Shaping a minibinder for a lipocalin-like protein from Hoylesella

A phenylalanine sits at the very end of our target's chain, offering an aromatic ring at the edge of a site built from strands and charged loops. The target is a lipocalin-like domain-containing protein from Hoylesella, possibly just one domain of it.

Here is its sequence: MKRNIRLSVCYFIIGCMFVSCDLETERAGRVEGMWHLEQVDSLQTNGVCDLSDRRLFWSFERRLMSLSDADWQHLEYLLRFNDTGDSLFLSDPYESNREKGDIAISDAAVLAPYGIHSLNDHFKIELLSGQKMLLSNTRWRLRFRKF

And here is our starting minibinder, with 72 residues and two helices joined by a loop: MKKKKSYYQKFYDGMKKPFFKRLKKLEKFLKKIKKGEVNPENHIFYEEYILLELRFFRSYLKMMEKVEKEKQ

Co-folded model of the target and the binder:
């Protein structure tokens, strides 16, 4: 980073004004951002899947959530989400295909590499800070680092 | 100094190709919107999608800055 921080702040403030001054826009809230999925635990088997060397991300912006794999081993998916404060609900998954139209998902198995096992999935938010997120349900526990 | 890459260096090295691939995909998508070749009813999400892509690009730039800081 150069010593042009004053110019960078100006551009950032101007950009925030354009985005923030629109009509009522839904915010993603506390989960907003890009989260590196680093680990998935099976609570039924006590199995641990270390994903820290994979590049799997959950990203949240306003009303939209995305699942992406920077190693291109899995497809990109788009979902809706609802953060109630204590829980995170996921719904309406689509395979992302912006060129030909997104494709509704009817088989949750394709989401499993991202730690999601239902078309309508639910997680308790065990921990949420600026750098870490821990989600769990009855079968799974997911650990994230904010990217 | 290079025994093991830092968290940021690891992702910086691995994210360059995905970065340009996603940028190209976003450019193609925006061109289709300009040509009227996307279905407006099926693309009610495209504003959020563009914002998600911009967030990815901003995250990549922040990662570049951190890696450069680590080298200096």
């Amino acid at each position: 980073m150069k010593r042009n921080i004053r110019l960078s702040v100006c551009y950032f403030i101007i950009g925030c004004m354009f985005v923030s001054c629109d009509l009522e826009t839904e915010r993603a809230g506390r989960v907003e951002g890009m989260w590196h999925l680093e680990q998935v635990d099976s609570l039924q088997t006590n199995g641990v899947c270390d994903l820290s060397d994979r590049r799997l991300f959950w990203s949240f912006e306003r009303r939209l959530m995305s699942l992406s794999d920077a190693d291109w081993q899995h497809l990109e998916y788009l979902l809706r989400f609802n953060d109630t404060g204590d829980s995170l609900f996921l719904s309406d998954p689509y395979e992302s295909n912006r060129e030909k139209g997104d494709i509704a998902i009817s088989d949750a198995a394709v989401l499993a590499p991202y730690g999601i096992h239902s078309l309508n999935d639910h997680f308790k938010i065990e921990l949420l800070s600026g750098q870490k997120m821990l989600l769990s349900n009855t079968r799974w526990r997911l650990r994230f680092r904010k990217f | 100094m290079k025994k093991k890459k830092s968290y940021y260096q690891k992702f910086y090295d691995g994210m360059k190709k995905p970065f340009f691939k996603r940028l190209k995909k976003l450019e193609k998508f925006l061109k289709k919107i300009k040509k009227g070749e996307v279905n407006p009813e099926n693309h009610i999400f495209y504003e959020e999608y563009i914002l998600l892509e911009l967030r990815f690009f901003r995250s990549y730039l922040k990662m570049m800055e951190k890696v450069e800081k680590e080298k200096q």

Every structure and every effect on binding here comes from computation, not experiment. We compare each trial with the best design so far, the reference, and keep its swaps only if it improves on that design.

We begin with Y7F and F45Y, after which the binder is predicted to hold on about as tightly as the reference. In helix 1, residue 7 loses its hydroxyl, its hydrogen bond to target H36 and its contact with target F147, but stays against target R145. In the loop, residue 45 lies against target L64 and R80 with either ring. Both positions seem to tolerate an aromatic exchange.

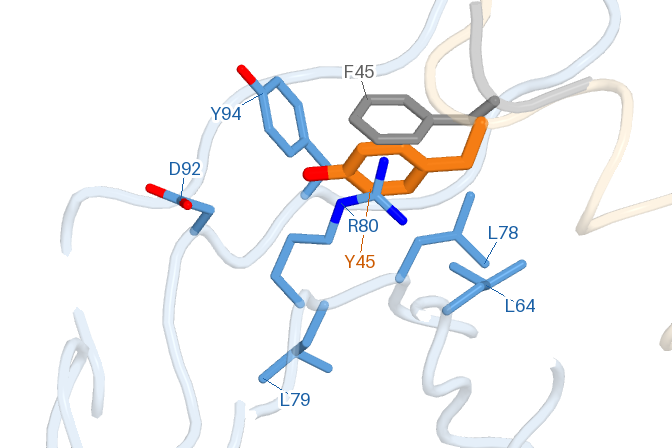
F45Y near target L64, L78, R80 and Y94, with the old side chain gray, the new one orange and the target's residues blue. Only one of the repeated predictions is pictured each time, with dashes for its possible hydrogen bonds; some don't hold up in repeat predictions, and the text doesn't count them.

The variant with H43Y and S59V is predicted to bind more strongly. The loop histidine touches only target R98, whereas tyrosine also hydrogen-bonds to that residue's backbone and reaches target G101 and D102. In helix 2, valine keeps serine's contact with target F147 and adds M34, a fitting nonpolar match. Either swap could be responsible, and both enter the reference.

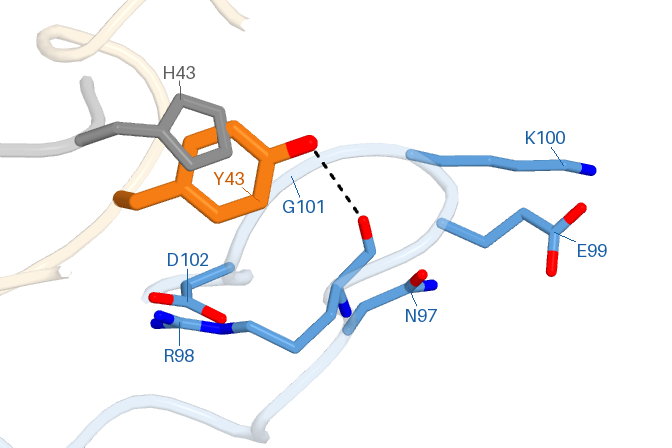
H43Y beside the target loop from N97 to D102.

If we engineer in Y7A and K25S, the target is expected to find a looser partner. Alanine cannot reach target H36, R145 or F147 as tyrosine does, and serine gives up the salt bridge from binder K25 to target E76. Helix 1 loses both aromatic packing and a charge pair, so we cannot divide the blame.

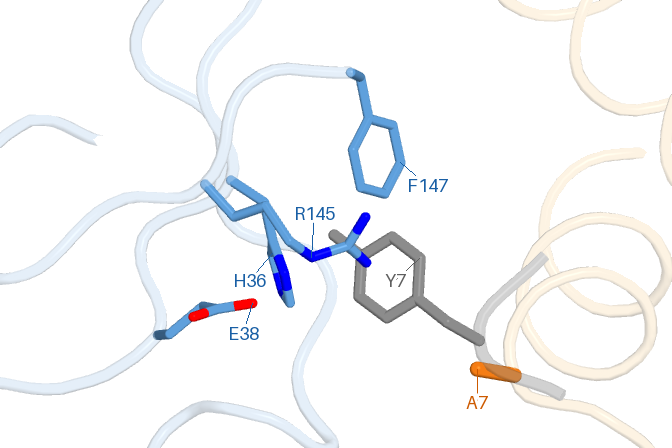
Y7A with target H36, E38, R145 and F147.

For Y43F with Y49I, the predicted affinity is compromised. Phenylalanine still lies along the target loop, but loses the hydrogen bond to the backbone of target R98. In helix 2, isoleucine keeps tyrosine's contacts with target L78 and R98 and adds L64. The missing hydrogen bond is a plausible cause, though the bridge from binder K25 to target E76 also disappears.

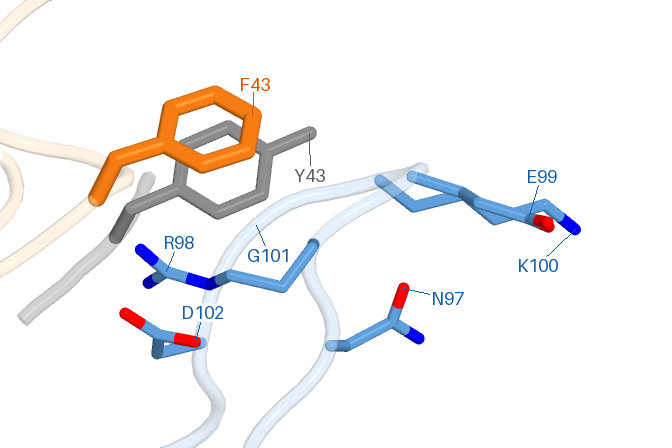
Y43F alongside target residues N97 to D102.

Grafting K32Y and L51I onto the reference greatly loosens its modelled grip. The helix 1 lysine hydrogen-bonds to the backbone of target E99, while tyrosine merely rests against that residue. In helix 2, isoleucine keeps target E61 but loses R62. A positive charge probably suits the acidic E99 better, yet binder K28 picks up a salt bridge there, so the contacts hardly explain so large a drop.

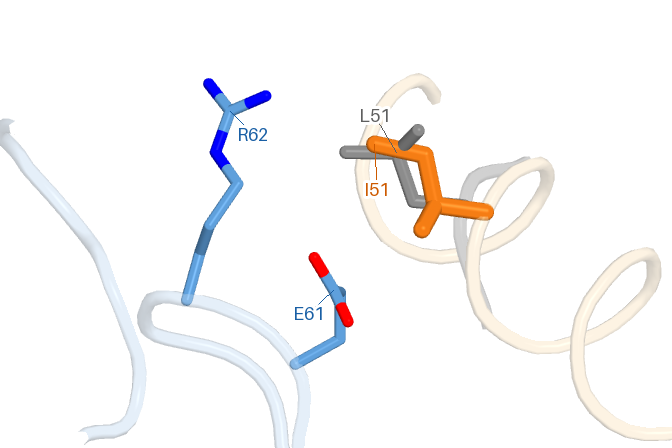
L51I next to target E61 and R62.

After G14D and I44Q, the binder is predicted to hold on more loosely. In helix 1, aspartate touches target R55 but loses glycine's backbone hydrogen bond to it. The loop isoleucine nestles among target L64, L78, R80 and Y94 and bonds through its backbone to D102, while glutamine makes no lasting contact. Binder N42 and Y43 lose hydrogen bonds too, suggesting that a polar residue here unsettles the loop.

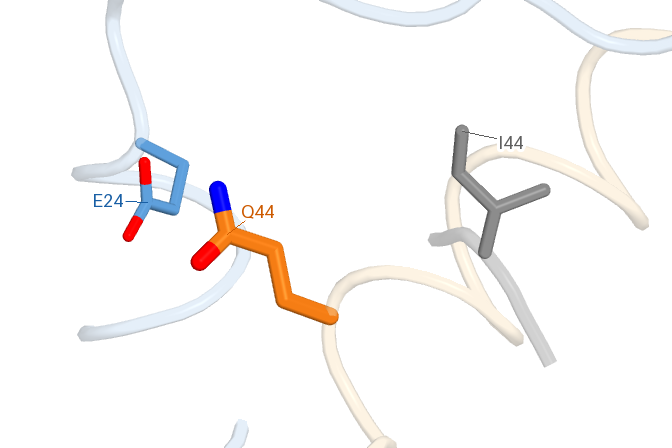
I44Q with target E24, the old binder laid onto the new pose.

The variant with F11K and Y43H is expected to show weaker binding. In helix 1, phenylalanine fits among target H36, R55, F57 and F147. Lysine keeps only F147 and finds the backbone of target S52, probably a poor trade for that aromatic cluster. Histidine at 43 retains the hydrogen bond to target R98 but no longer reaches D102.

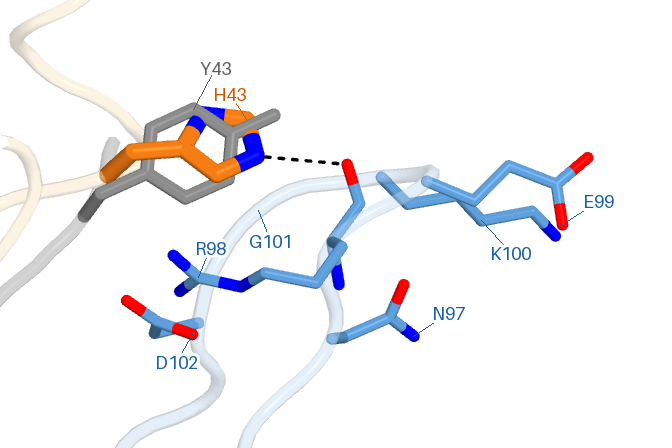
Y43H against the target loop spanning N97 to D102.

With K17E and N42K built in, the target is predicted to find a tighter partner. In helix 1, glutamate just grazes target W72, where lysine has no steady contact. Loop residue 42 keeps the same backbone hydrogen bond with target D102. These local changes explain little, although elsewhere binder M15 gains target R55 and F147, and binder F19 gains target M34. We carry both swaps forward.

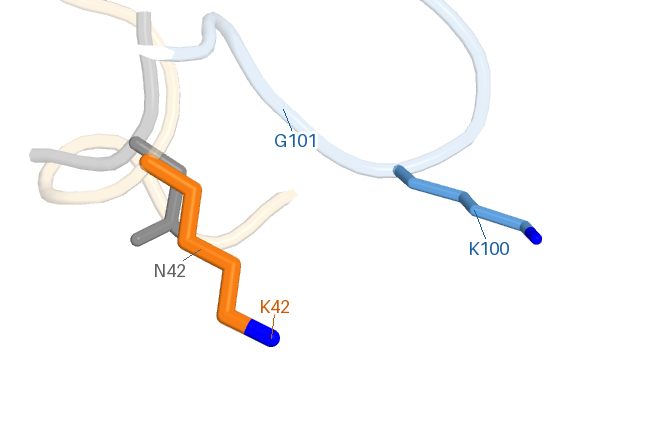
N42K near target K100 and G101.

M15V with L52D leaves the computed affinity severely compromised. In helix 1, methionine spans target R55, F57, A70 and F147, while the shorter valine only brushes R55. In helix 2, aspartate keeps target L64 and hydrogen-bonds to S66, but loses leucine's contacts with target S59 and E61. It also brings negative charge toward that glutamate. Both helices probably lose valuable nonpolar packing.

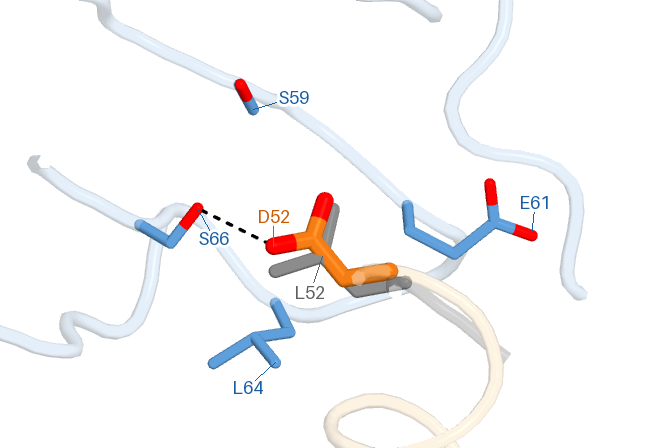
L52D among target S59, E61, L64 and S66.

Grafting on Y7A and L51V is predicted to loosen the grip. Alanine again abandons target H36, R145 and F147, and valine keeps target E61 but falls short of R62. Y7A has now appeared in two weaker designs with different partners, which suggests the ring matters without isolating its effect.

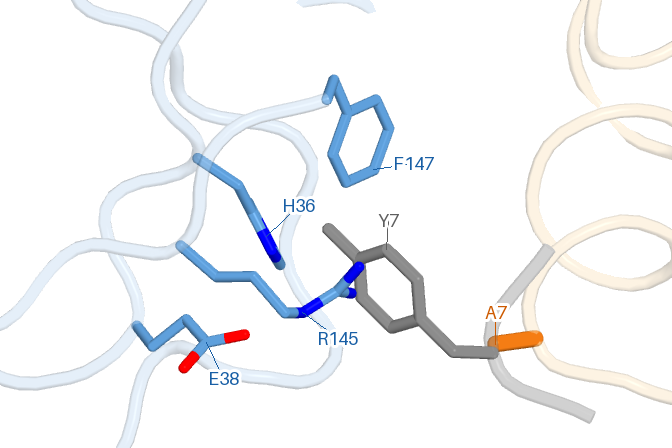
Y7A facing target H36, E38, R145 and F147.

After F29D and K42N, the modelled binder holds on far more loosely. The helix 1 phenylalanine leans on target R98, while aspartate scarcely meets it despite the opposite charge. Residue 42 loses its backbone bond with target D102, and binder M15 loses much of its packing. Asparagine makes that backbone bond in earlier references, so suspicion leans toward the lost ring.

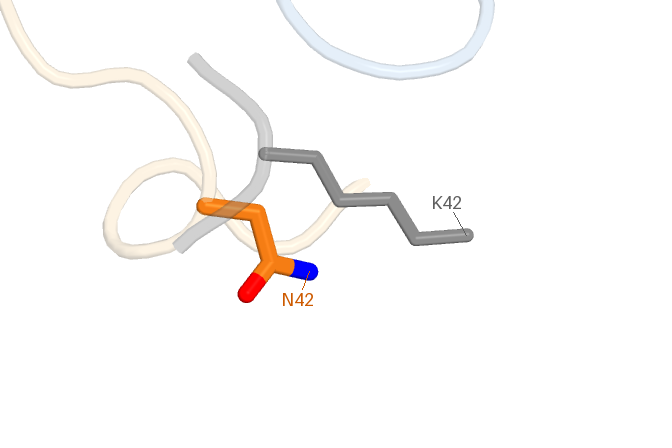
K42N, the old binder laid onto the new pose, with no target residue close enough to draw.

The variant with I44P and F56V is expected to bind more strongly. Proline stays against target Y94 and trades a backbone hydrogen bond to D102 for packing against it. Unlike glutamine it is nonpolar, and its rigidity may steady the loop. In helix 2, valine largely withdraws from target M34 and S59, which phenylalanine touches. Meanwhile, binder R22 gains a hydrogen bond to target S68, and binder K32 a salt bridge to target E99. The pair shares the credit and joins the reference.

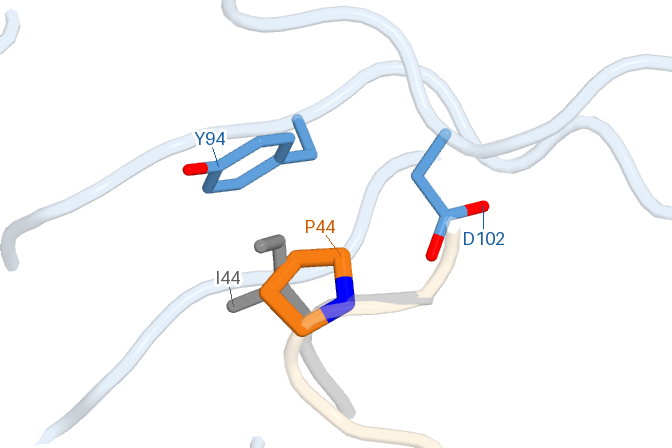
I44P beside target Y94 and D102.

If we introduce M63Q and E70K in helix 2, the target is expected to find an essentially unchanged partner. Glutamine keeps methionine's contact with target F147 and adds a hydrogen bond to its backbone, perhaps offset by binder F11 leaving that residue. Binder position 70 stays clear of the target with either charge.

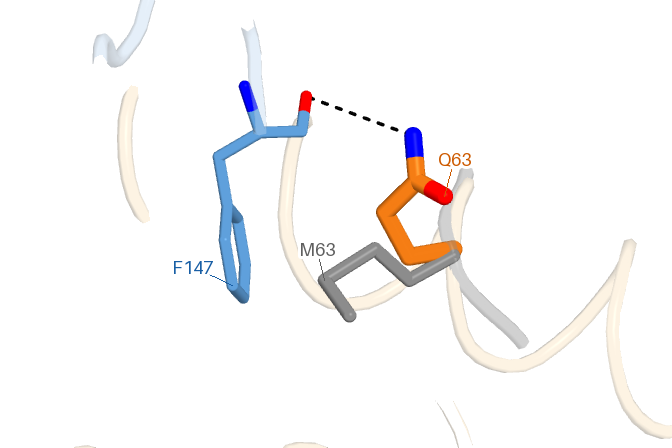
M63Q next to target F147.

For K25E with L51I, predicted affinity is about unaltered. Residue 25 loses its contact with target R98, and its salt bridge to target E76 becomes a meeting of like charges. Isoleucine keeps target R62 and adds E61. Either that compensates, or the bridge is worth less than we might expect.

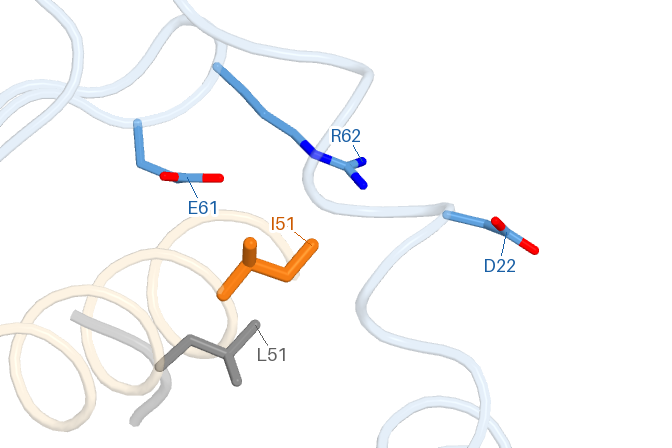
L51I with target D22, E61 and R62.

Grafting on S6E and K25E loosens the computed grip. Residue 6, just before helix 1, has no steady target contact either way, and E25 now has none. Binder F19 also slips off target M34 and F147, and binder R22 off target S68. The charge reversal may be unseating helix 1, though the previous trial shows it is not always costly.

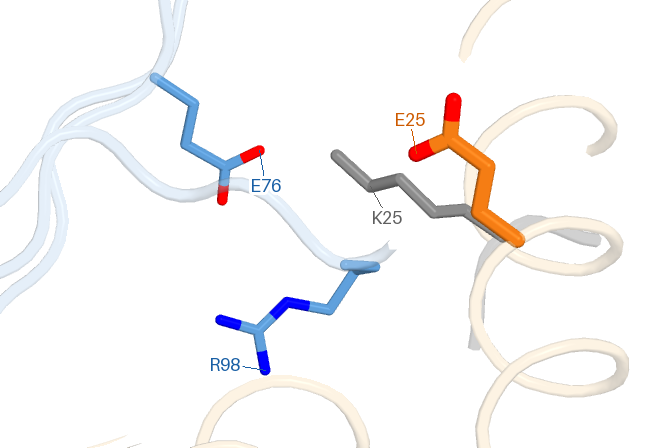
K25E with target E76 and R98.

After M15L and K25E, the binder is again predicted to hold on more loosely. Leucine keeps only target F147, losing R55, F57 and A70, while E25 sits near the like charge of target E76. Binder F19 and R22 lose the same contacts as before. As with valine, a branched side chain seems unable to match methionine's reach, though K25E clouds the comparison.

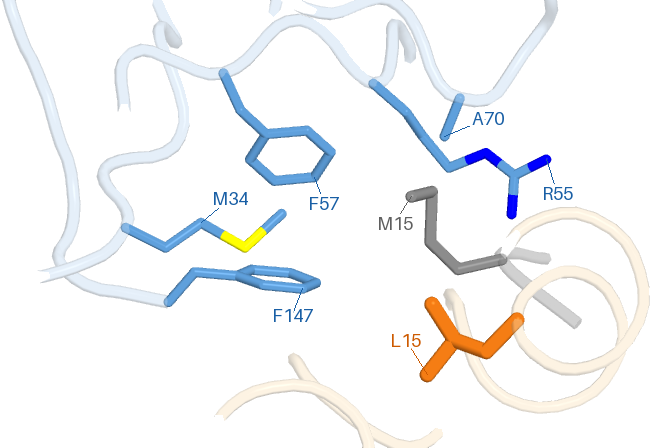
M15L among target M34, R55, F57, A70 and F147.

The variant with L30I and L51I is predicted to bind on par with the reference. Residue 30, in helix 1, has no steady target contact in either form, and I51 again touches target E61 and R62. With L51I tolerated twice, the earlier large drop points more toward K32Y, although the reference has changed since.

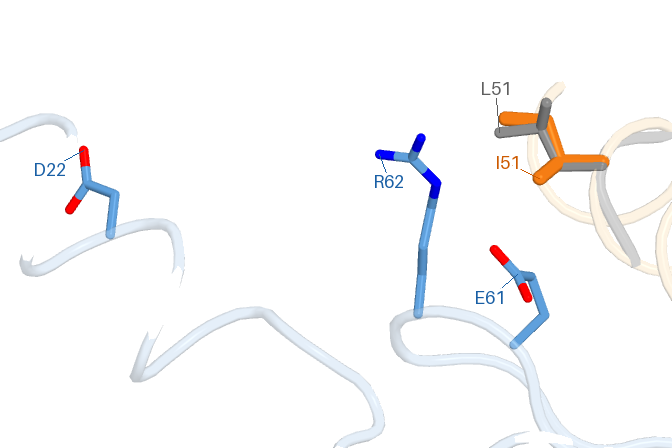
L51I near target D22, E61 and R62.

With S6E and F20E engineered in, the target is predicted to find much the same partner. Neither residue 6 nor residue 20, in helix 1, makes steady target contact before or after, which probably explains the tolerance. S6E passing quietly here also hints that K25E drives the loss when those two are paired.

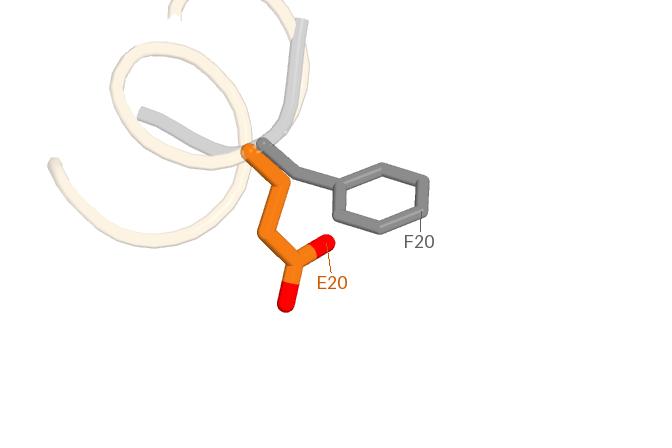
F20E, the old binder laid onto the new pose, with no target residue near enough to show.

Our best design, then, carries K17E, N42K, H43Y, I44P, F56V and S59V. It is predicted to bind far better than the start, with a confidently modelled interface.

Its sequence is: MKKKKSYYQKFYDGMKEPFFKRLKKLEKFLKKIKKGEVNPEKYPFYEEYILLELRVFRVYLKMMEKVEKEKQ

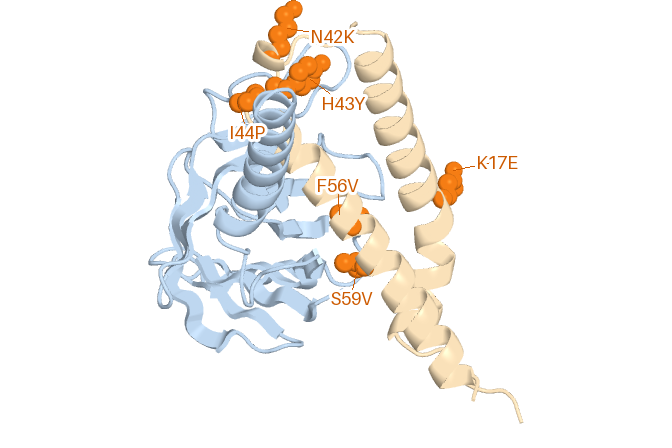
The whole final complex, with the target pale blue, the binder pale orange and the side chains that differ from the start as orange spheres.

So what does this target want? Bearing in mind that the swaps come in pairs, the predictions favor aromatic rings at binder positions 7 and 11 and a long, flexible methionine at 15, covering the patch around target H36, F57 and F147. A small nonpolar residue at 59 suits target M34 and F147, and leucine at 52 suits the surface around target L64. Near target R98 and D102, they favor a ring at binder position 29, tyrosine at 43 and a nonpolar residue, especially proline, at 44. Lysines at 25 and 32 complement target E76 and E99, though the case for 25 is mixed.

The predictions argue against trimming binder residues 7 or 15, putting charge at 11, 29 or 52, making 44 polar, or replacing the lysine at 32 with a ring. Binder positions 6, 20, 30 and 70, which make no steady contact, appear to leave us the most freedom.